# Side-chain changes in a nanobody designed against a Perkinsus marinus protein

The starting design was a nanobody (VHH) modelled against helices and loops of a putative membrane-associated progesterone receptor from Perkinsus marinus. All structures, and all gains, losses and neutral effects, were computational estimates rather than measurements.

Target sequence: MTIPTKAGWTAAELSAYDGSNDTPILIGVKGKVYNVWTRPDFYGPGGGYHVFAGRDASRLLAKGILDEADDNGEELNKHELEQLDDWAQMFESKYPYVGTLAE

Starting nanobody: QVQLVESGGGLVQVGGSLRLSCVVSGSIFSEAIIGWYRQAPGKRREMVADIFSEGDRFYAGSVKGRFTISRDNAKKTSYLQMNNVKPEDTGVYYCRLVSGTEYWGQGTQVTVSS

Predicted complex (target, then binder):
């Protein structure tokens, strides 16, 4: 039932876990991966944060944007890194850790 | 039908203060995440602040220490207190409610003048 902890989650592997067809919902944040199973209303299909599901959401969270197309690709600045750190602490505090992102 | 109505926008001088309000109807406000987003001319809409139902607050790094988000569940209202505003704070400010799906207000213009 649970997702085992795994080192090196790839983008392809993560993309299978976006809550579609009742899959687990995995989100990558700052090099770590979290199972957000407790909030399918937020992160599952149709949820307001579904854009983060099944992917490395670090840049979206750091930049405060809800659409990957809005990411201009620029290096994260000091403010964006602080913002990402705040989100990472929340994910660590609220959701089960299930491994690391592949490099 | 869920409706969000922003108010309090307008012209404000650099270094000044402004308070935005977002009144929500037609939803379970107390369990929702409430956020403020902004869109400057020629820029993408970006998060300014979020406040969770438990009271946790998150801010864009560019506004941390200057802006304060709050909520009054009895009035179904969120506030964004904007202090020490800068020209880069100019834009349309949108209230966002997440109660499962997301809902947006129509936006309120904030213009920072020197």
């Amino acid at each position: 039932m649970t997702i085992p902890t795994k080192a090196g989650w790839t983008a392809a592997e993560l993309s299978a876990y976006d809550g579609s067809n009742d899959t687990p919902i995995l989100i990558g944040v700052k090099g770590k991966v979290y199972n957000v199973w407790t909030r399918p209303d937020f992160y599952g299909p149709g949820g307001g944060y579904h854009v983060f599901a099944g992917r490395d959401a670090s840049r979206l969270l750091a930049k405060g944007i809800l659409d990957e197309a809005d990411d201009n690709g620029e290096e994260l600045n000091k403010h964006e890194l602080e913002q990402l750190d705040d989100w990472a602490q929340m994910f660590e505090s609220k959701y089960p850790y299930v491994g690391t992102l592949a490099e | 039908q869920v409706q969000l109505v922003e108010s309090g926008g307008g012209l404000v001088q650099v270094g000044g203060s402004l308070r935005l309000s977002c009144v929500v109807s037609g939803s379970i406000f107390s369990e929702a995440i409430i956020g403020w987003y902004r869109q400057a001319p020629g820029k993408r809409r970006e998060m300014v602040a979020d406040i969770f139902s438990e009271g946790d607050r998150f801010y864009a790094g560019s506004v941390k220490g200057r802006f304060t988000i709050s909520r009054d569940n009895a009035k179904k209202t969120s506030y964004l207190q904007m202090n020490n505003v800068k020209p880069e704070d100019t834009g349309v400010y949108y209230c966002r409610l997440v109660s499962g799906t997301e809902y947006w207000g129509q936006g309120t213009q904030v213009t920072v003048s020197s």

Residues are numbered sequentially along each chain, not by an antibody scheme. The binder's CDR1 and CDR3 met target Phe42, Gly48 and Tyr49. In CDR2, Phe52 and Phe58 lay against target Trp87 and Met90, while Glu54 and Asp56 formed salt bridges with target Lys94. The framework also took part: Tyr37 and Trp104 rested on target Leu66, Met47 made a backbone hydrogen bond with target Gly64, and Lys64 paired with target Asp86. Each variant was built from, and compared with, the best design so far, termed the template.

## 1. T101R

Per the model, T101R probably enhanced recognition of the target. Thr101, in CDR3, had only grazed target Asp41 and the Gly46–Gly48 loop, and arginine merely brushed that same loop. The contacts did not explain the gain. This variant became the template.

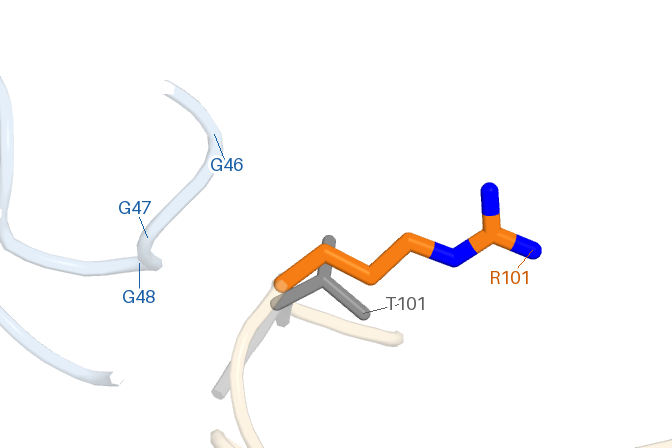
T101R beside target Gly46, Gly47 and Gly48, with the old side chain in gray, the new one in orange and target residues in blue. Each close-up shows one of several predicted models, with close polar atoms joined by dashes; the text counts only contacts that most of the models share.

## 2. I33V

With I33V installed, the nanobody was predicted to be a superior binder. In CDR1, Ile33 had packed against target Phe42 and Tyr49, whereas the shorter valine reached only Phe42. Target Tyr49 gained packing from binder Val98 but lost hydrogen bonds to binder Asp50 and Arg96. This mixed exchange offered no clear reason for the improvement. Val33 was carried forward.

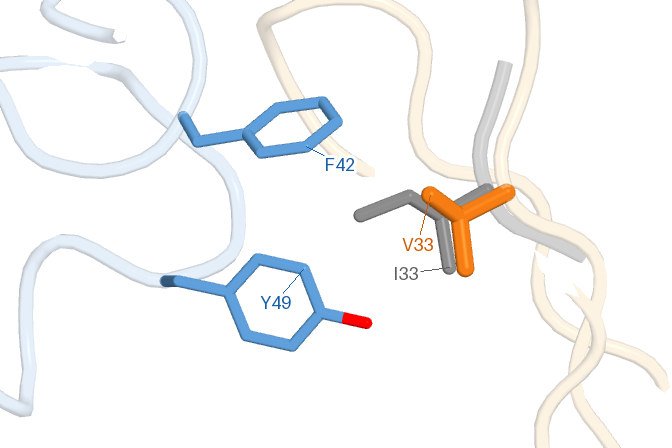
I33V with target Phe42 and Tyr49.

## 3. E102R

The E102R variant's computed affinity was far lower than the template's. Glu102, in CDR3, had made only glancing contact with target Gly48 and Leu66, and the variant could not be placed reliably on the target. Reversing a charge near binder Arg96 and Arg101 may have unsettled the loop. Glu102 was retained.

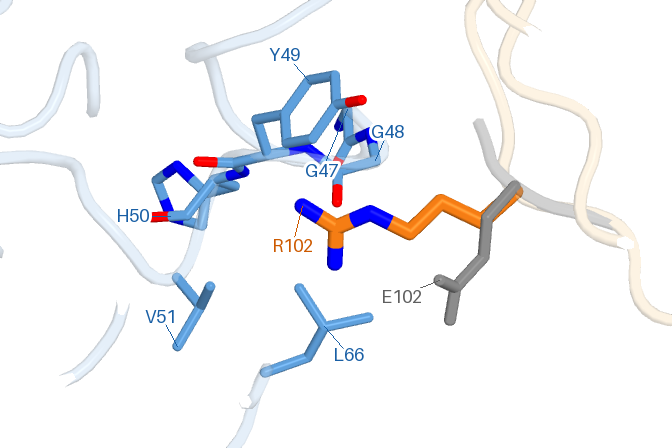
E102R laid onto the earlier design's pose, near target Gly48, Tyr49 and Leu66.

## 4. F52W

Given F52W, the model expected improved binding. In the template, CDR2 residue Phe52 contacted target Phe42 and Trp87. Tryptophan kept those partners and added target Tyr49 and Met90, and the hydrogen bond from binder Asp50 to Tyr49 returned. The larger indole ring probably filled this hydrophobic, aromatic patch more completely. Trp52 entered the template.

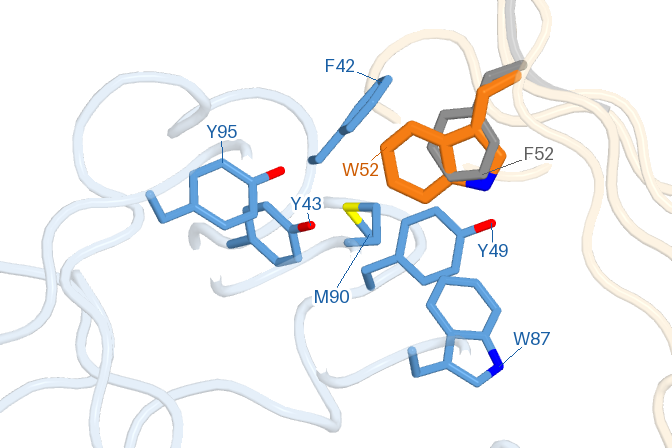
F52W among target Phe42, Tyr49, Trp87 and Met90.

## 5. G100R

For G100R, the model expected binding to fall sharply. Gly100, in CDR3, had formed a backbone-to-backbone hydrogen bond with target Gly48. Arginine lost this bond and only skimmed target Asp41, Gly46 and Gly47. Glycine's small size and conformational freedom may have been what let the main chains meet. The change was discarded.

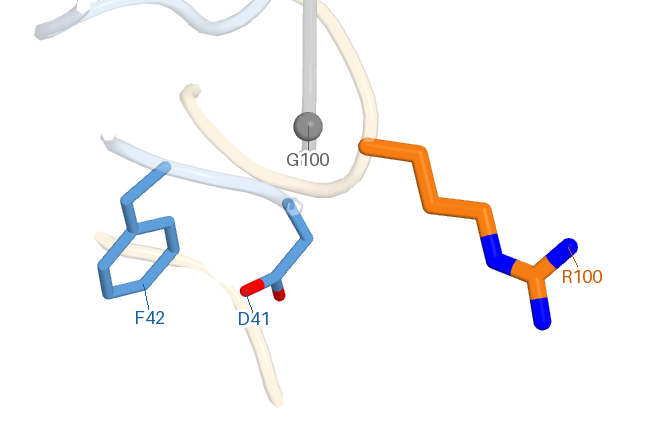
G100R with target Asp41 and Phe42.

## 6. V33F

Per the model, V33F probably impaired recognition severely. Val33 in the template lay against target Phe42 and Tyr49, but phenylalanine yielded no dependable binding arrangement. A rigid ring was plausibly too bulky here, where binder Trp52 already contacted the same target residues. Val33 stayed.

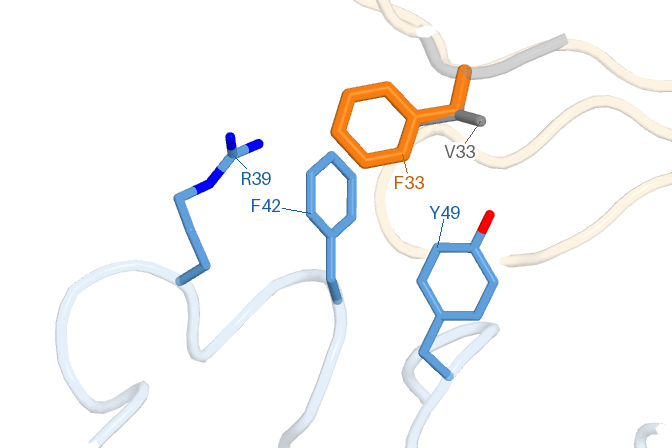
V33F with target Arg39, Phe42 and Tyr49.

## 7. V98I

With V98I installed, the nanobody was predicted to be a far inferior binder. Valine and isoleucine at this CDR3 position both packed against target Phe42, Gly48 and Tyr49, so the contacts did not account for the loss. One possibility was a site too snug for an additional carbon. The template kept Val98.

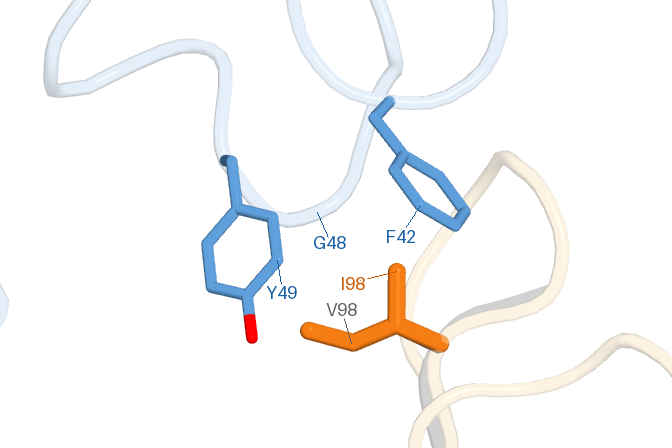
V98I with target Phe42, Gly48 and Tyr49.

## 8. R101Y

The R101Y variant's modelled affinity was lower than the template's. Binder Arg101 had lightly touched target Asp41 and the Gly46–Gly48 loop, whereas tyrosine settled against Gly46. Closer contact thus brought no benefit, perhaps because a glycine loop offers an aromatic ring little hydrophobic surface. Tyrosine was not adopted.

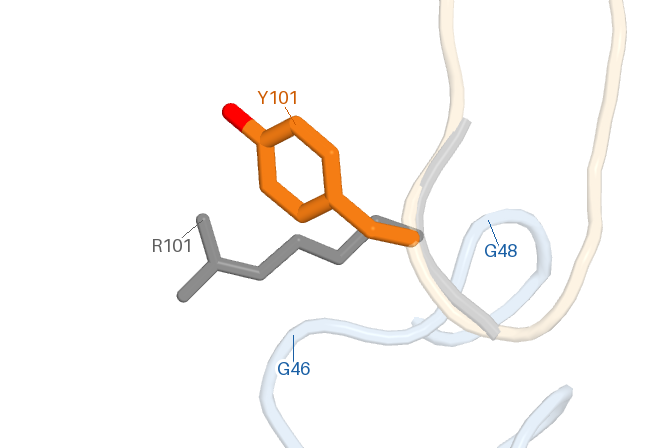
R101Y with target Gly46 and Gly48.

## 9. D50E and W52D

Given D50E and W52D together, the model expected greatly diminished binding. In CDR2, Glu50 preserved the hydrogen bond to target Tyr49. Asp52 formed a salt bridge with target Lys94 but gave up tryptophan's packing against target Phe42, Tyr49, Trp87 and Met90. Elsewhere, the backbone of binder Ala60 gained a hydrogen bond to target Gln83, and binder Phe58 lost its packing against target Asp86.

The new polar contacts probably could not compensate for uncovering the hydrophobic patch, although neither change was tested alone. Both were dropped.

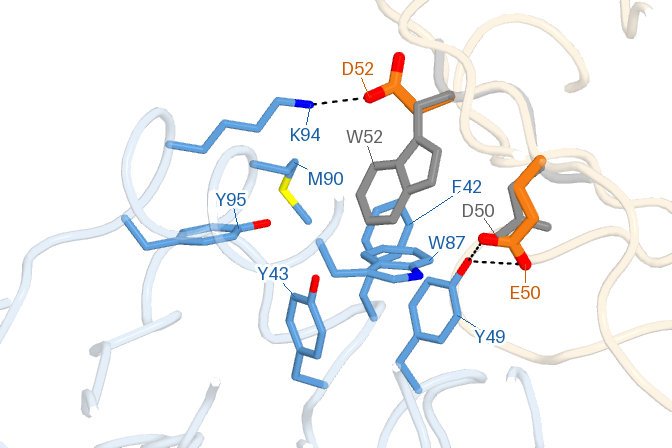
W52D and D50E with target Phe42, Tyr49, Trp87, Met90 and Lys94.

## 10. W52N

For W52N, the model expected binding to fall steeply. Binder Trp52 had spanned target Phe42, Tyr49, Trp87 and Met90, and with asparagine the complex could not be modelled with confidence. This single change supported the inference that the patch needed a large, mostly nonpolar partner. Trp52 remained.

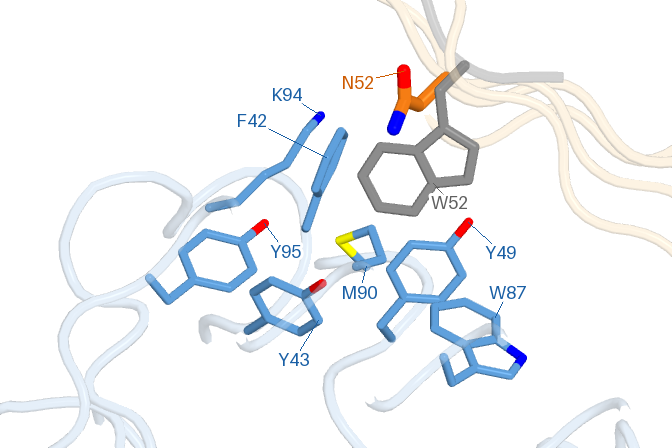
W52N with target Phe42, Tyr49, Trp87 and Met90.

## 11. E54N and R96M

Per the model, E54N with R96M probably weakened recognition greatly. In CDR2, neutral Asn54 only brushed target Lys94, with which glutamate had formed a salt bridge. In CDR3, Arg96 had hydrogen-bonded to the backbone of target Gly48 and leaned on target Leu66, whereas methionine scarcely reached target Tyr49 and Leu66.

The nanobody also shifted, losing the packing of its Val33 against target Tyr49 and of its Phe58 against target Trp87. Either lost polar anchor could have contributed. Neither change was kept.

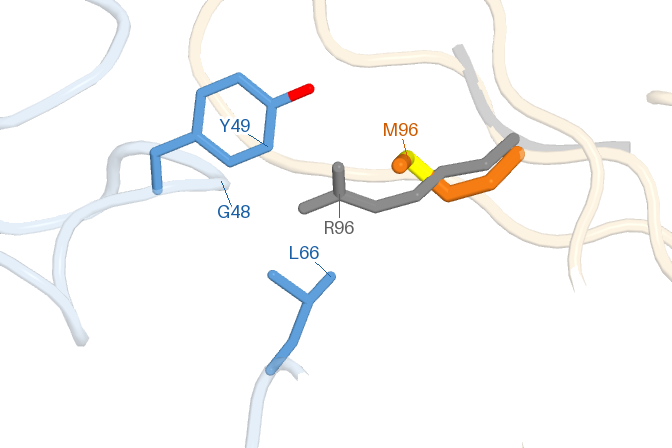
R96M with target Gly48, Tyr49 and Leu66.

## 12. W52I and G100H

With W52I and G100H installed, the nanobody was predicted to be a much poorer binder. The changes replaced both Trp52, which covered the target's aromatic patch, and Gly100, which bonded to the backbone of target Gly48. No reliable placement emerged. Each position had already been sensitive to replacement alone, so the loss could not be assigned to either. The template stood.

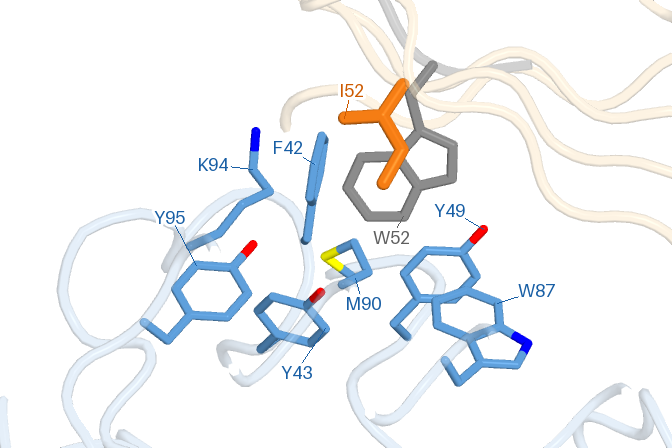
W52I with target Phe42, Tyr49, Trp87 and Met90.

## 13. R96T

The R96T variant's predicted affinity was lower than the template's. Threonine made no persistent target contact, presumably being too short to replace arginine at target Gly48 and Leu66. Binder Glu102 gained packing against Gly48, but binder Val98 lost it. The hydrogen bond from binder Asp50 to target Tyr49 also disappeared, as did the packing of binder Trp104 against Leu66. Arg96 was retained.

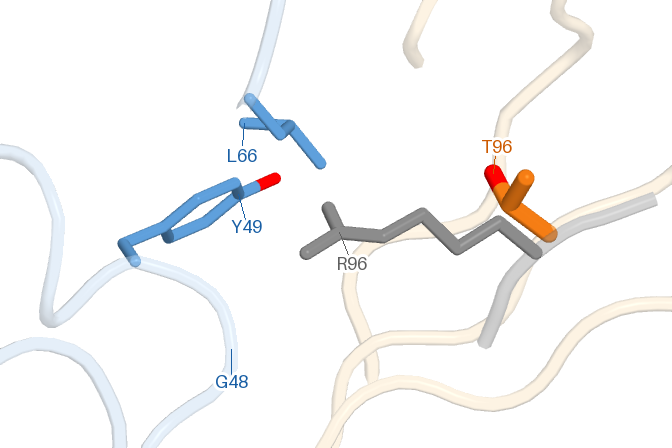
R96T with target Gly48, Tyr49 and Leu66.

## 14. D56P

Given D56P, the model expected severely diminished binding. Asp56, in CDR2, had paired with target Lys94, and the proline variant's position on the target was uncertain. Proline removes the charge and restricts the backbone, and either effect may have mattered. The change was rejected.

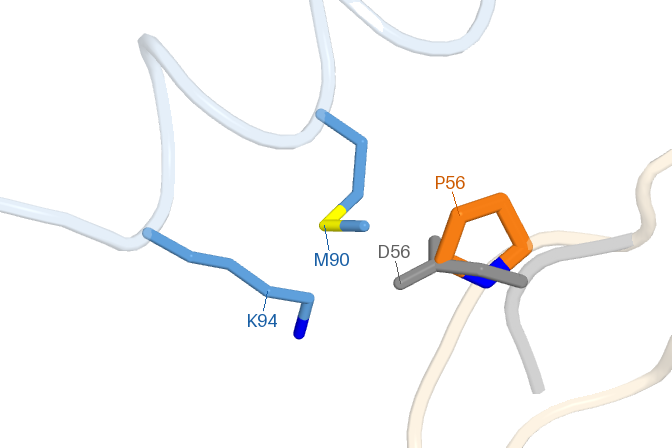
D56P laid onto the earlier design's pose, with target Met90 and Lys94.

## 15. F58L and R101T

For F58L with R101T, the model expected binding to rise. In CDR2, Leu58 kept phenylalanine's contacts with target Asp86, Trp87 and Met90, and binder Asp56 gained packing against Met90. The restored Thr101 hydrogen-bonded to the backbone of target Gly46, which it had not done in the starting design. Leucine may have fitted the helix surface better, or the new bond may have helped, but their effects were not separated. Both changes were carried forward.

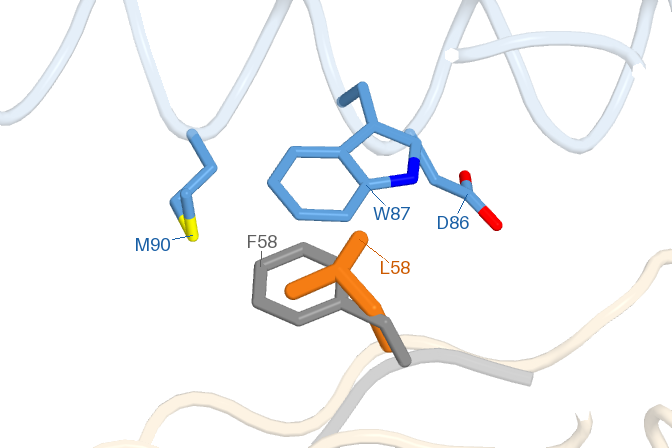
F58L with target Asp86, Trp87 and Met90.

## 16. V33I

Per the model, V33I probably left recognition intact. Both side chains packed against target Phe42 and Tyr49. Valine's earlier advantage was no longer evident, suggesting that it depended on the surrounding binder residues. The template kept Val33.

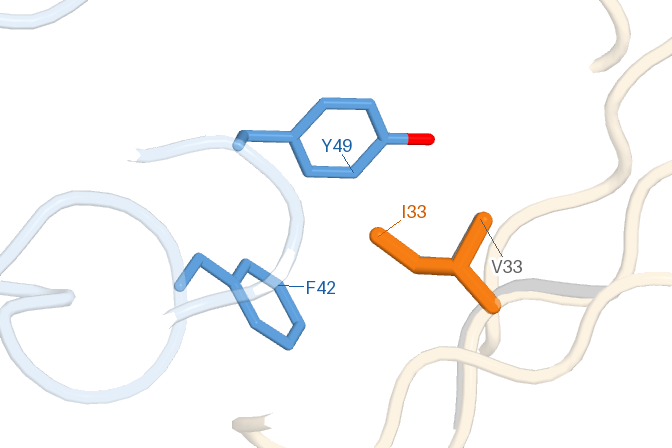
V33I with target Phe42 and Tyr49.

## Final design and the target's preferences

The best design overall was variant 15, which differed from the start by I33V, F52W and F58L. It was predicted to bind far better than the starting nanobody, and its interface was modelled with confidence.

Final nanobody: QVQLVESGGGLVQVGGSLRLSCVVSGSIFSEAVIGWYRQAPGKRREMVADIWSEGDRLYAGSVKGRFTISRDNAKKTSYLQMNNVKPEDTGVYYCRLVSGTEYWGQGTQVTVSS

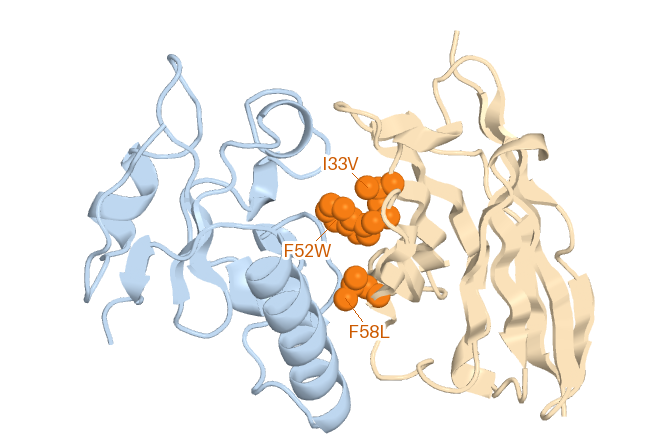
The final complex, with the target in pale blue, the binder in pale orange and side chains that differ from the start as orange spheres.

The predictions favored close hydrophobic coverage of target Phe42, Tyr49, Trp87 and Met90. On the binder, this meant a large aromatic residue at 52, preferably tryptophan, with valine or isoleucine at 33 and valine at 98. Leucine suited position 58, although it was tested only alongside the return of Thr101.

Around this core, the favored designs kept binder Asp50 bonded to target Tyr49, and acidic residues at 54 and 56 facing target Lys94. Binder Arg96, Gly100 and, in the final design, Thr101 bonded to the backbone of the target's glycine loop. Framework residues Tyr37, Arg44, Met47, Gly61, Lys64 and Trp104 completed the interface but were never varied.

The predictions disfavored phenylalanine at binder position 33, extra bulk at 98, small polar residues at 52 and large side chains at 100. They also argued against shortening Arg96, and against proline at 56, tyrosine at 101 or charge reversal at 102.